The target is the 3-isopropylmalate dehydratase small subunit.

Target sequence: MGKIFRFGDDVNTDEIIPGRYNVTTDPKALAEHCFFEVRPDFSKTVKTGDFIVAGENFGCGSSREHAPIAIKASGVKAVIAKSFARIFYRNCINIGLPIMISDELYDLVQDGEEIEVNLKEGRINILKTGKDIRSQGFPEFILKIIDAGGIVNFLKNHDIGELEDGI

Starting minibinder sequence: QFLSEEELEEMEELLEETEEDISEAREKGDKKLEKKAKKKGVKRPHKVARFFKKALKRMEGIPWSDEDHMIALRGGDIIVNILFTLN

Computed backbone of the complex, before any changes:
Amino acid sequence: MGKIFRFGDDVNTDEIIPGRYNVTTDPKALAEHCFFEVRPDFSKTVKTGDFIVAGENFGCGSSREHAPIAIKASGVKAVIAKSFARIFYRNCINIGLPIMISDELYDLVQDGEEIEVNLKEGRINILKTGKDIRSQGFPEFILKIIDAGGIVNFLKNHDIGELEDGI
Amino acid sequence: QFLSEEELEEMEELLEETEEDISEAREKGDKKLEKKAKKKGVKRPHKVARFFKKALKRMEGIPWSDEDHMIALRGGDIIVNILFTLN
């Protein structure tokens, strides 16, 4: 269970993390400035297990990994959007930031409301209404990479052959 | 640095080969050719992972710079792309 931070359509990577912070990959520094210019209270109010809920094309703009790093380091459990920019989507998997695609959730919730999420089953429960919805599923190799905390962490502890069953 | 430019280039070439093999089969609409190309391509994740594992070994006991982290993410991205292409 966690609180949602609701954003609109076309949230770009400069909105997620201003370009001037791209000089470091330190997760703590990036998290402290996540959404600094468009939602400055985010880093002060987000708690581990909270969610980002957004509309279309989340993560558009530049392809830099600093944006998904900043979000992951903030303690967000998952980003749930109607759609993601392709490069951002891939970068999330690469670093192990959980993402979910839902056409419905954005239009069913307001900022600050609470949801429960089962990432493996792709289920979302809206606490205010008790409504259950389903997200779009992912291939198992994606889930294994996310569960390991990203491809770097996966390869430190696992053999690449473990991902072949999903091919 | 984590991966040399030569290592990154070789990993990128393996990705391009995988993409070309799969794309060609799909354009022809030949499902037997596509299945064969995917089966052939299964070795490519192992080849690129080997470069990555060597880099991890070289970095044992060494603090990573910001550049090392960015290069590791670049290498990881190549691996993830190959897996997406084969799926």

Nothing here has been measured: all structures and effects on binding are a model's predictions.

What happens with F84Q, when the binder's F84, on helix 3, rests against the target's Y89, I93, F141 and I142? The mutation is predicted to be tolerated, and the starting design remains the parent, the best design so far, on which the next variant is built. Glutamine keeps only the contact with F141. The contacts do not explain why so much lost packing costs so little, but the aromatic ring appears dispensable.

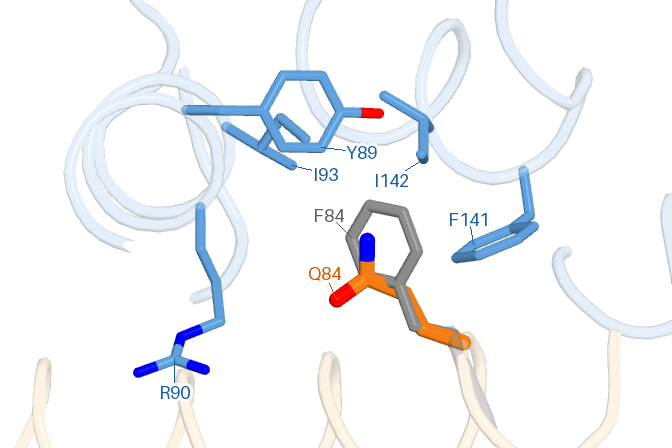
F84Q beside the target's Y89, R90, I93, F141 and I142, with the old side chain gray, the new one orange and target residues blue. In every panel, a dashed line is a polar contact in that particular model; the description keeps to bonds found in a majority of the models.

How does D77L fare, given that the binder's D77, also on helix 3, forms a salt bridge with the target's R90? The modelled interface improves, and this variant becomes the parent. Leucine lies against R90, while the binder's V80 gains contact with the target's N94 and the binder's N81 stops packing against R90. Arginine has a hydrocarbon stem beneath its charged tip, and covering it may be worth more than a charge pair that competes with water.

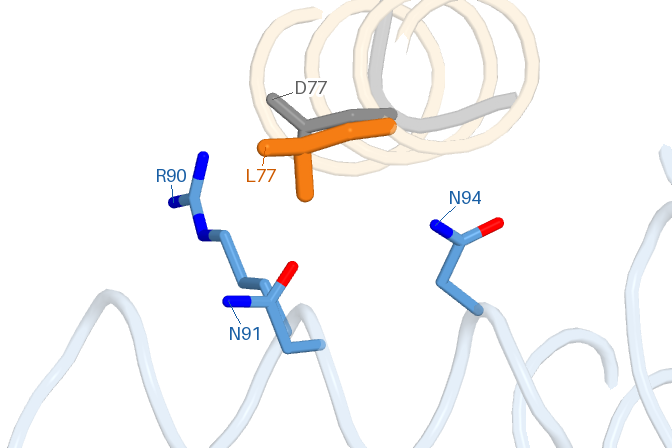
D77L with the target's R90, N91 and N94.

What does one extra carbon do in V80L, where the helix 3 valine touches the target's R90, N94 and I151? It is predicted to be tolerated, and the parent stays. Leucine keeps N94 and I151 and trades R90 for I93, which looks like an even exchange between similar nonpolar side chains.

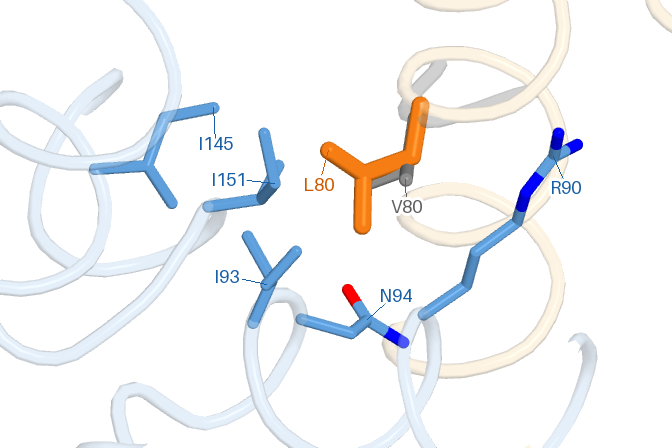
V80L among the target's R90, I93, N94, I145 and I151.

What if V80E+L86R puts two charges on helix 3, replacing that same valine and a leucine that only grazes the target's I167? The pair is predicted to be severely damaging and is dropped. Glutamate sits against the target's R90, I93 and N94 but loses I151, the new arginine meets the target's E164, and the binder's N87 loses the target's F141. Burying a carboxylate in a partly hydrophobic site is a plausible cost, though the two mutations cannot be judged separately.

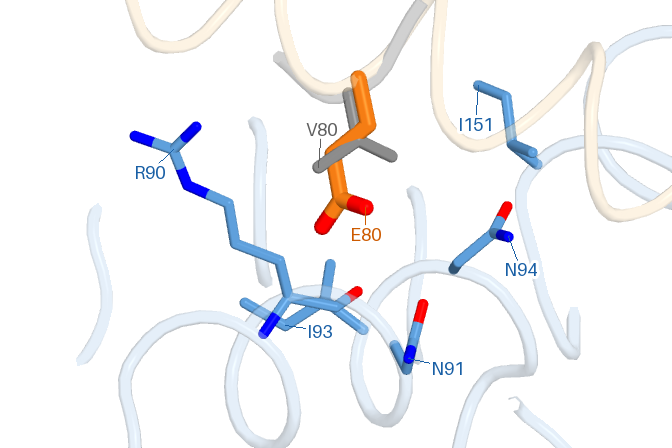
V80E with the target's R90, N91, I93, N94 and I151.

The binder's K53, on helix 2, touches the target's L155 and hydrogen-bonds to the backbone of L155 and H158, while the binder's L86 skims the target's I167. What follows from K53R+L86F? The modelled interface holds level, so the parent is kept. Arginine exchanges the lysine's contacts for a salt bridge with the target's D159, and phenylalanine settles on I167. The binder's F52, V80 and L83 add contacts with the target's I151, I93 and I160 respectively, while its H46 stops packing against the target's E164. These gains and losses may cancel.

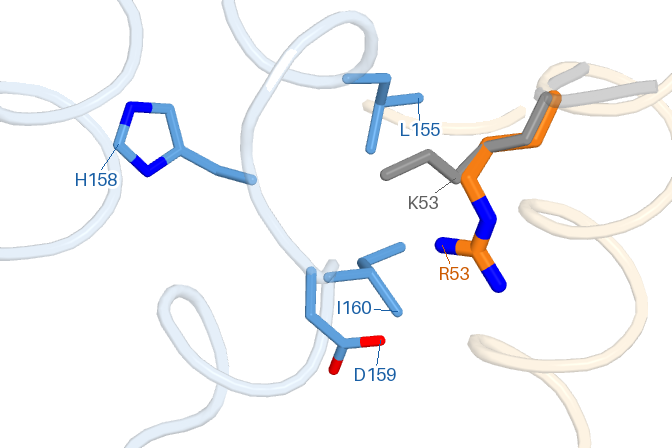
K53R near the target's L155, H158, D159 and I160.

And K53M+N81W, which replaces that lysine along with a helix 3 asparagine hydrogen-bonded to the target's R90? The modelled interface deteriorates sharply, and neither mutation is kept. Methionine still touches the target's L155 but cannot supply the backbone hydrogen bonds. Tryptophan spreads over the target's R86, I87 and R90, and the binder's L77 reaches the target's N91. Lost polar bonds, the bulk of the ring, or both may outweigh the added packing.

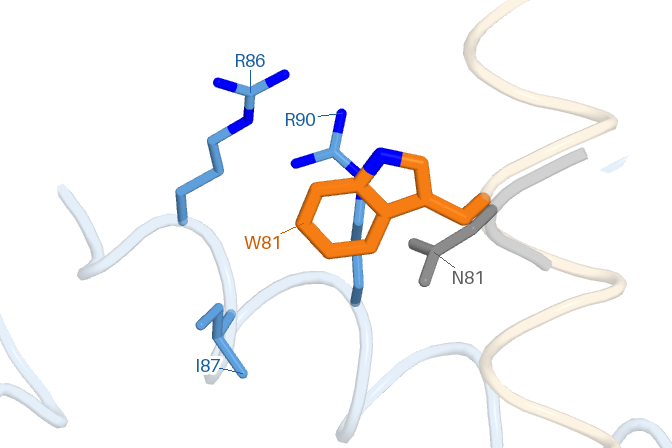
N81W beside the target's R86, I87 and R90.

The binder's H46, on helix 2, lies against the target's I160 and E164 and hydrogen-bonds to the latter. What would you expect of H46R? It is predicted to be tolerated, without displacing the parent. Arginine keeps both neighbours and forms a salt bridge with E164, and the binder's V42 picks up the target's I167. The charge pair perhaps only repays the cost of ordering a long, well-hydrated side chain.

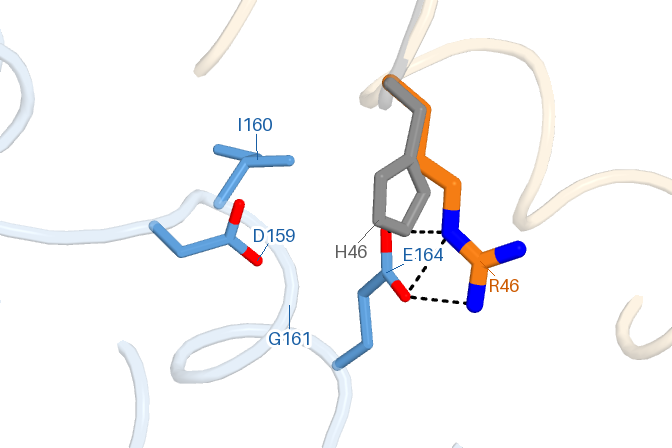
H46R with the target's D159, I160, G161 and E164.

Where does H46N+F84Y land, changing that histidine and the phenylalanine that now touches the target's Y89, R90, I93, F141 and I142? This variant is predicted to be damaging and is set aside. Asparagine retains the target's I160 and the hydrogen bond to E164, but no longer packs against E164. Tyrosine keeps all the ring's neighbours and adds a hydrogen bond to Y89, and further contacts appear elsewhere. The contacts offer no clear explanation, and either mutation could be responsible.

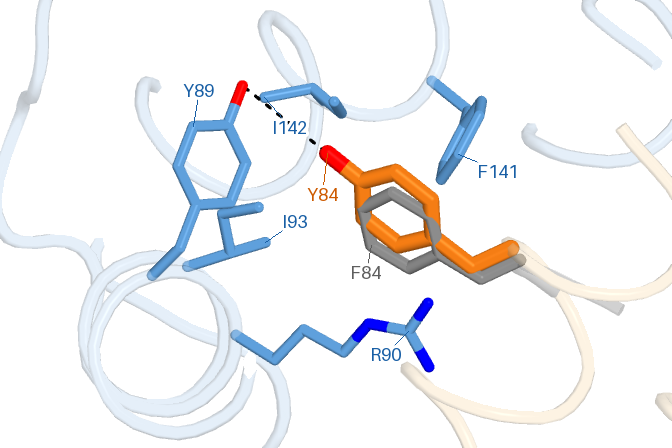
F84Y among the target's Y89, R90, I93, F141 and I142.

How does the site formed by the target's R90, N94 and I151 respond when V80W replaces its valine? The modelled interface deteriorates, so valine stays. Tryptophan reaches the target's Y89, R90, I93, F141 and I142 and hydrogen-bonds to the backbone of R90, but leaves N94 and I151. Meanwhile the binder's F84 loses Y89, I93 and F141. The two rings, one helical turn apart, seem to compete for the same surface.

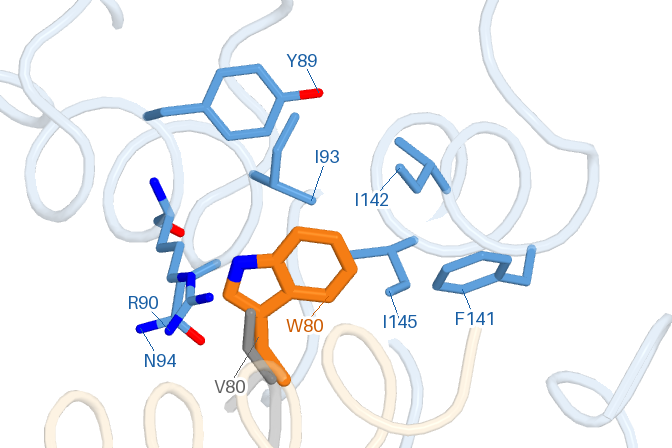
V80W with the target's Y89, R90, I93, N94, F141, I142 and I145.

What comes of removing two rings with F52I+F84M, one on helix 2 against the target's V152 and L155, the other against its Y89, R90, I93, F141 and I142? The combination is predicted to be advantageous, and both mutations pass into the parent. Isoleucine touches only L155, and methionine keeps Y89, R90 and F141. The binder's L77 gains a backbone hydrogen bond to the target's N94, and its V80 now meets I93. Slimmer side chains may let the helices seat better, though neither mutation can take the credit alone.

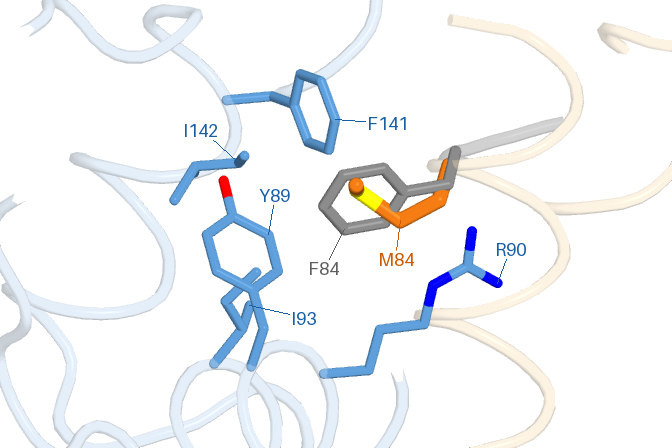
F84M beside the target's Y89, R90, I93, F141 and I142.

Does it matter if I52M then replaces the isoleucine resting on the target's L155? The modelled interface is essentially unchanged, and isoleucine is retained. Methionine touches the same leucine, while the binder's A49 loses its contact with it. Either nonpolar side chain seems adequate here.

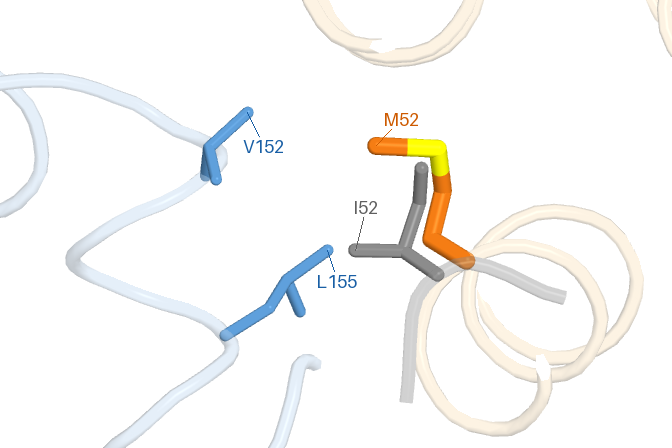
I52M near the target's V152 and L155.

What about V80Y, now that the valine contacts the target's R90, I93, N94 and I151 and has methionine as its neighbour at binder position 84? The mutation is predicted to be highly damaging and goes no further. Tyrosine loses N94, the binder's L77 loses its backbone hydrogen bond to that residue, and M84 comes away from the target's Y89 and R90. As with tryptophan, a ring at position 80 probably crowds the surrounding interface.

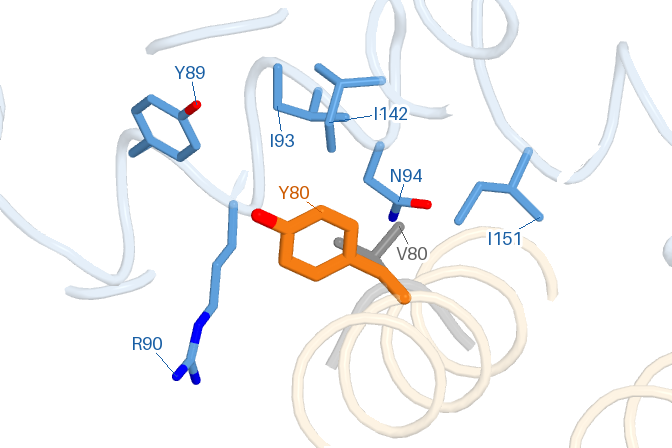
V80Y among the target's Y89, R90, I93, N94, I142 and I151.

The binder's V42, on helix 2, leans on the target's E164. What is the effect of making it polar with V42N? The change is predicted to be tolerated, leaving the parent as it is. Asparagine hardly reaches E164, which suggests that this contact contributes little.

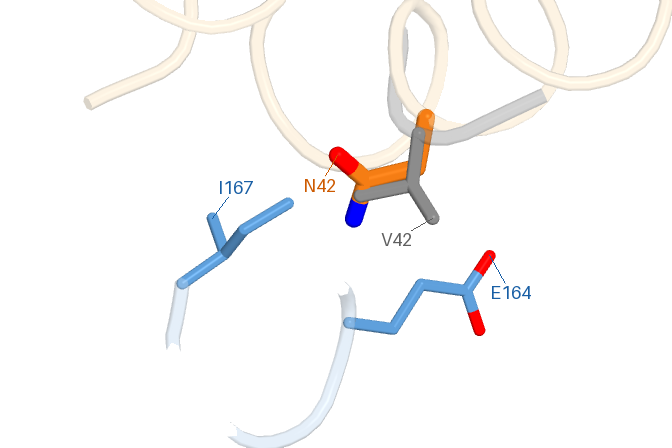
V42N with the target's E164 and I167.

One turn along helix 2, the binder's P45 only brushes the target's I160. How does P45L compare? The modelled interface improves, and the mutation is carried forward. Leucine packs against I160, the binder's K38 and V42 reach the target's I167, and its L56 gains the target's V152. Better hydrophobic coverage is one likely reason. Another is that proline lacks the backbone NH used in helical hydrogen bonding, so replacing it may steady the helix.

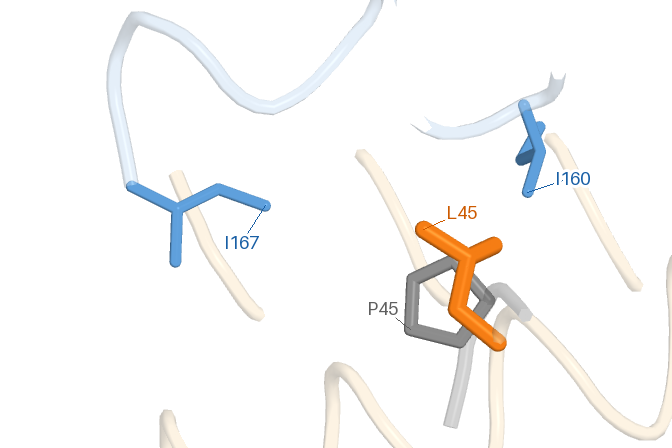
P45L beside the target's I160 and I167.

In this parent, K53 touches the target's L155 and bonds to the backbone of its H158, while D66, on binder helix 3, hydrogen-bonds to the target's T24 and T25. What does K53R+D66Y do? The pair is predicted to be tolerated and is not adopted. Arginine bonds to the backbone of both L155 and H158. Tyrosine lies along the target's V23, T24 and T25 and hydrogen-bonds to its H66 and the backbone of its N22. These gains may be offset by losing the aspartate's bonds and the packing of the binder's L77 against the target's N94.

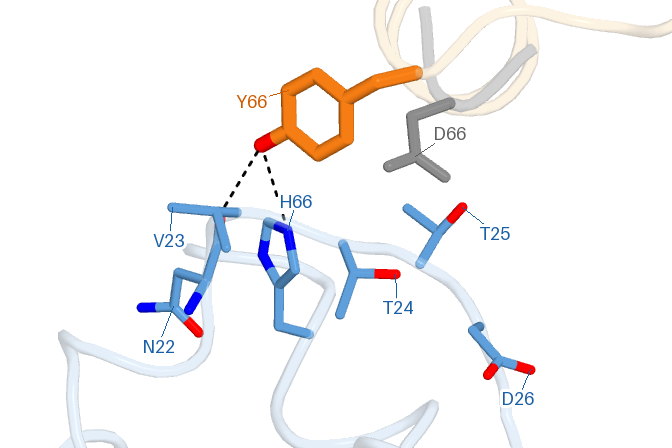
The binder's D66Y with the target's N22, V23, T24, T25, D26 and H66.

The best design overall carries P45L+F52I+D77L+F84M. It ranks far above the start in the predictions, and its interface is modelled with confidence.

Final sequence: QFLSEEELEEMEELLEETEEDISEAREKGDKKLEKKAKKKGVKRLHKVARFIKKALKRMEGIPWSDEDHMIALRGGLIIVNILMTLN

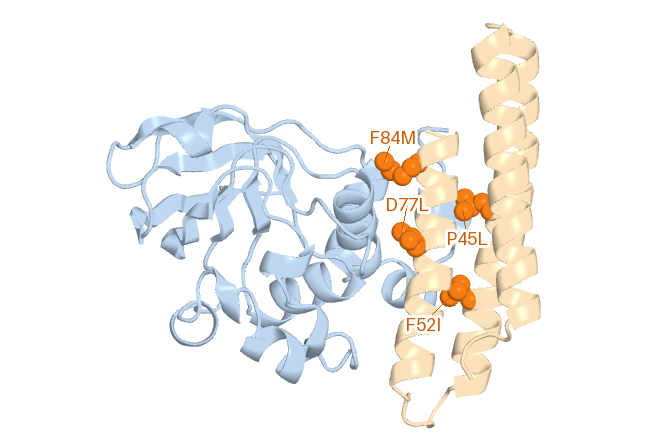
The whole final complex, with the target pale blue, the binder pale orange and the side chains that differ from the start as orange spheres.

So what does this target want from a binder? The predictions favor two helices presenting medium-sized nonpolar side chains. On binder helix 2, L45, A49, I52 and L56 cover the target's V152, L155 and I160, with leucine preferred to proline at 45. On helix 3, L77, I79, V80, L83 and M84 cover the patch around the target's R90, I93, N94, F141 and I151. Leucine is preferred to aspartate at 77, and isoleucine at 52 with methionine at 84 is favored, as a pair, over two phenylalanines.

Around this core, the binder's H46, K53, D66 and N81 hydrogen-bond to the target's E164, H158 backbone, T24 and T25, and R90. Side chains able to make such bonds look worth keeping, though new salt bridges from 46 or 53 come with no predicted gain.

Binder position 80 does best with valine or leucine, and the predictions argue against tryptophan or tyrosine there. They also disfavor V80E+L86R, K53M+N81W and H46N+F84Y, each judged only as a pair. On this surface, a side chain that fits alongside its neighbours appears to count for more than one that touches many target residues.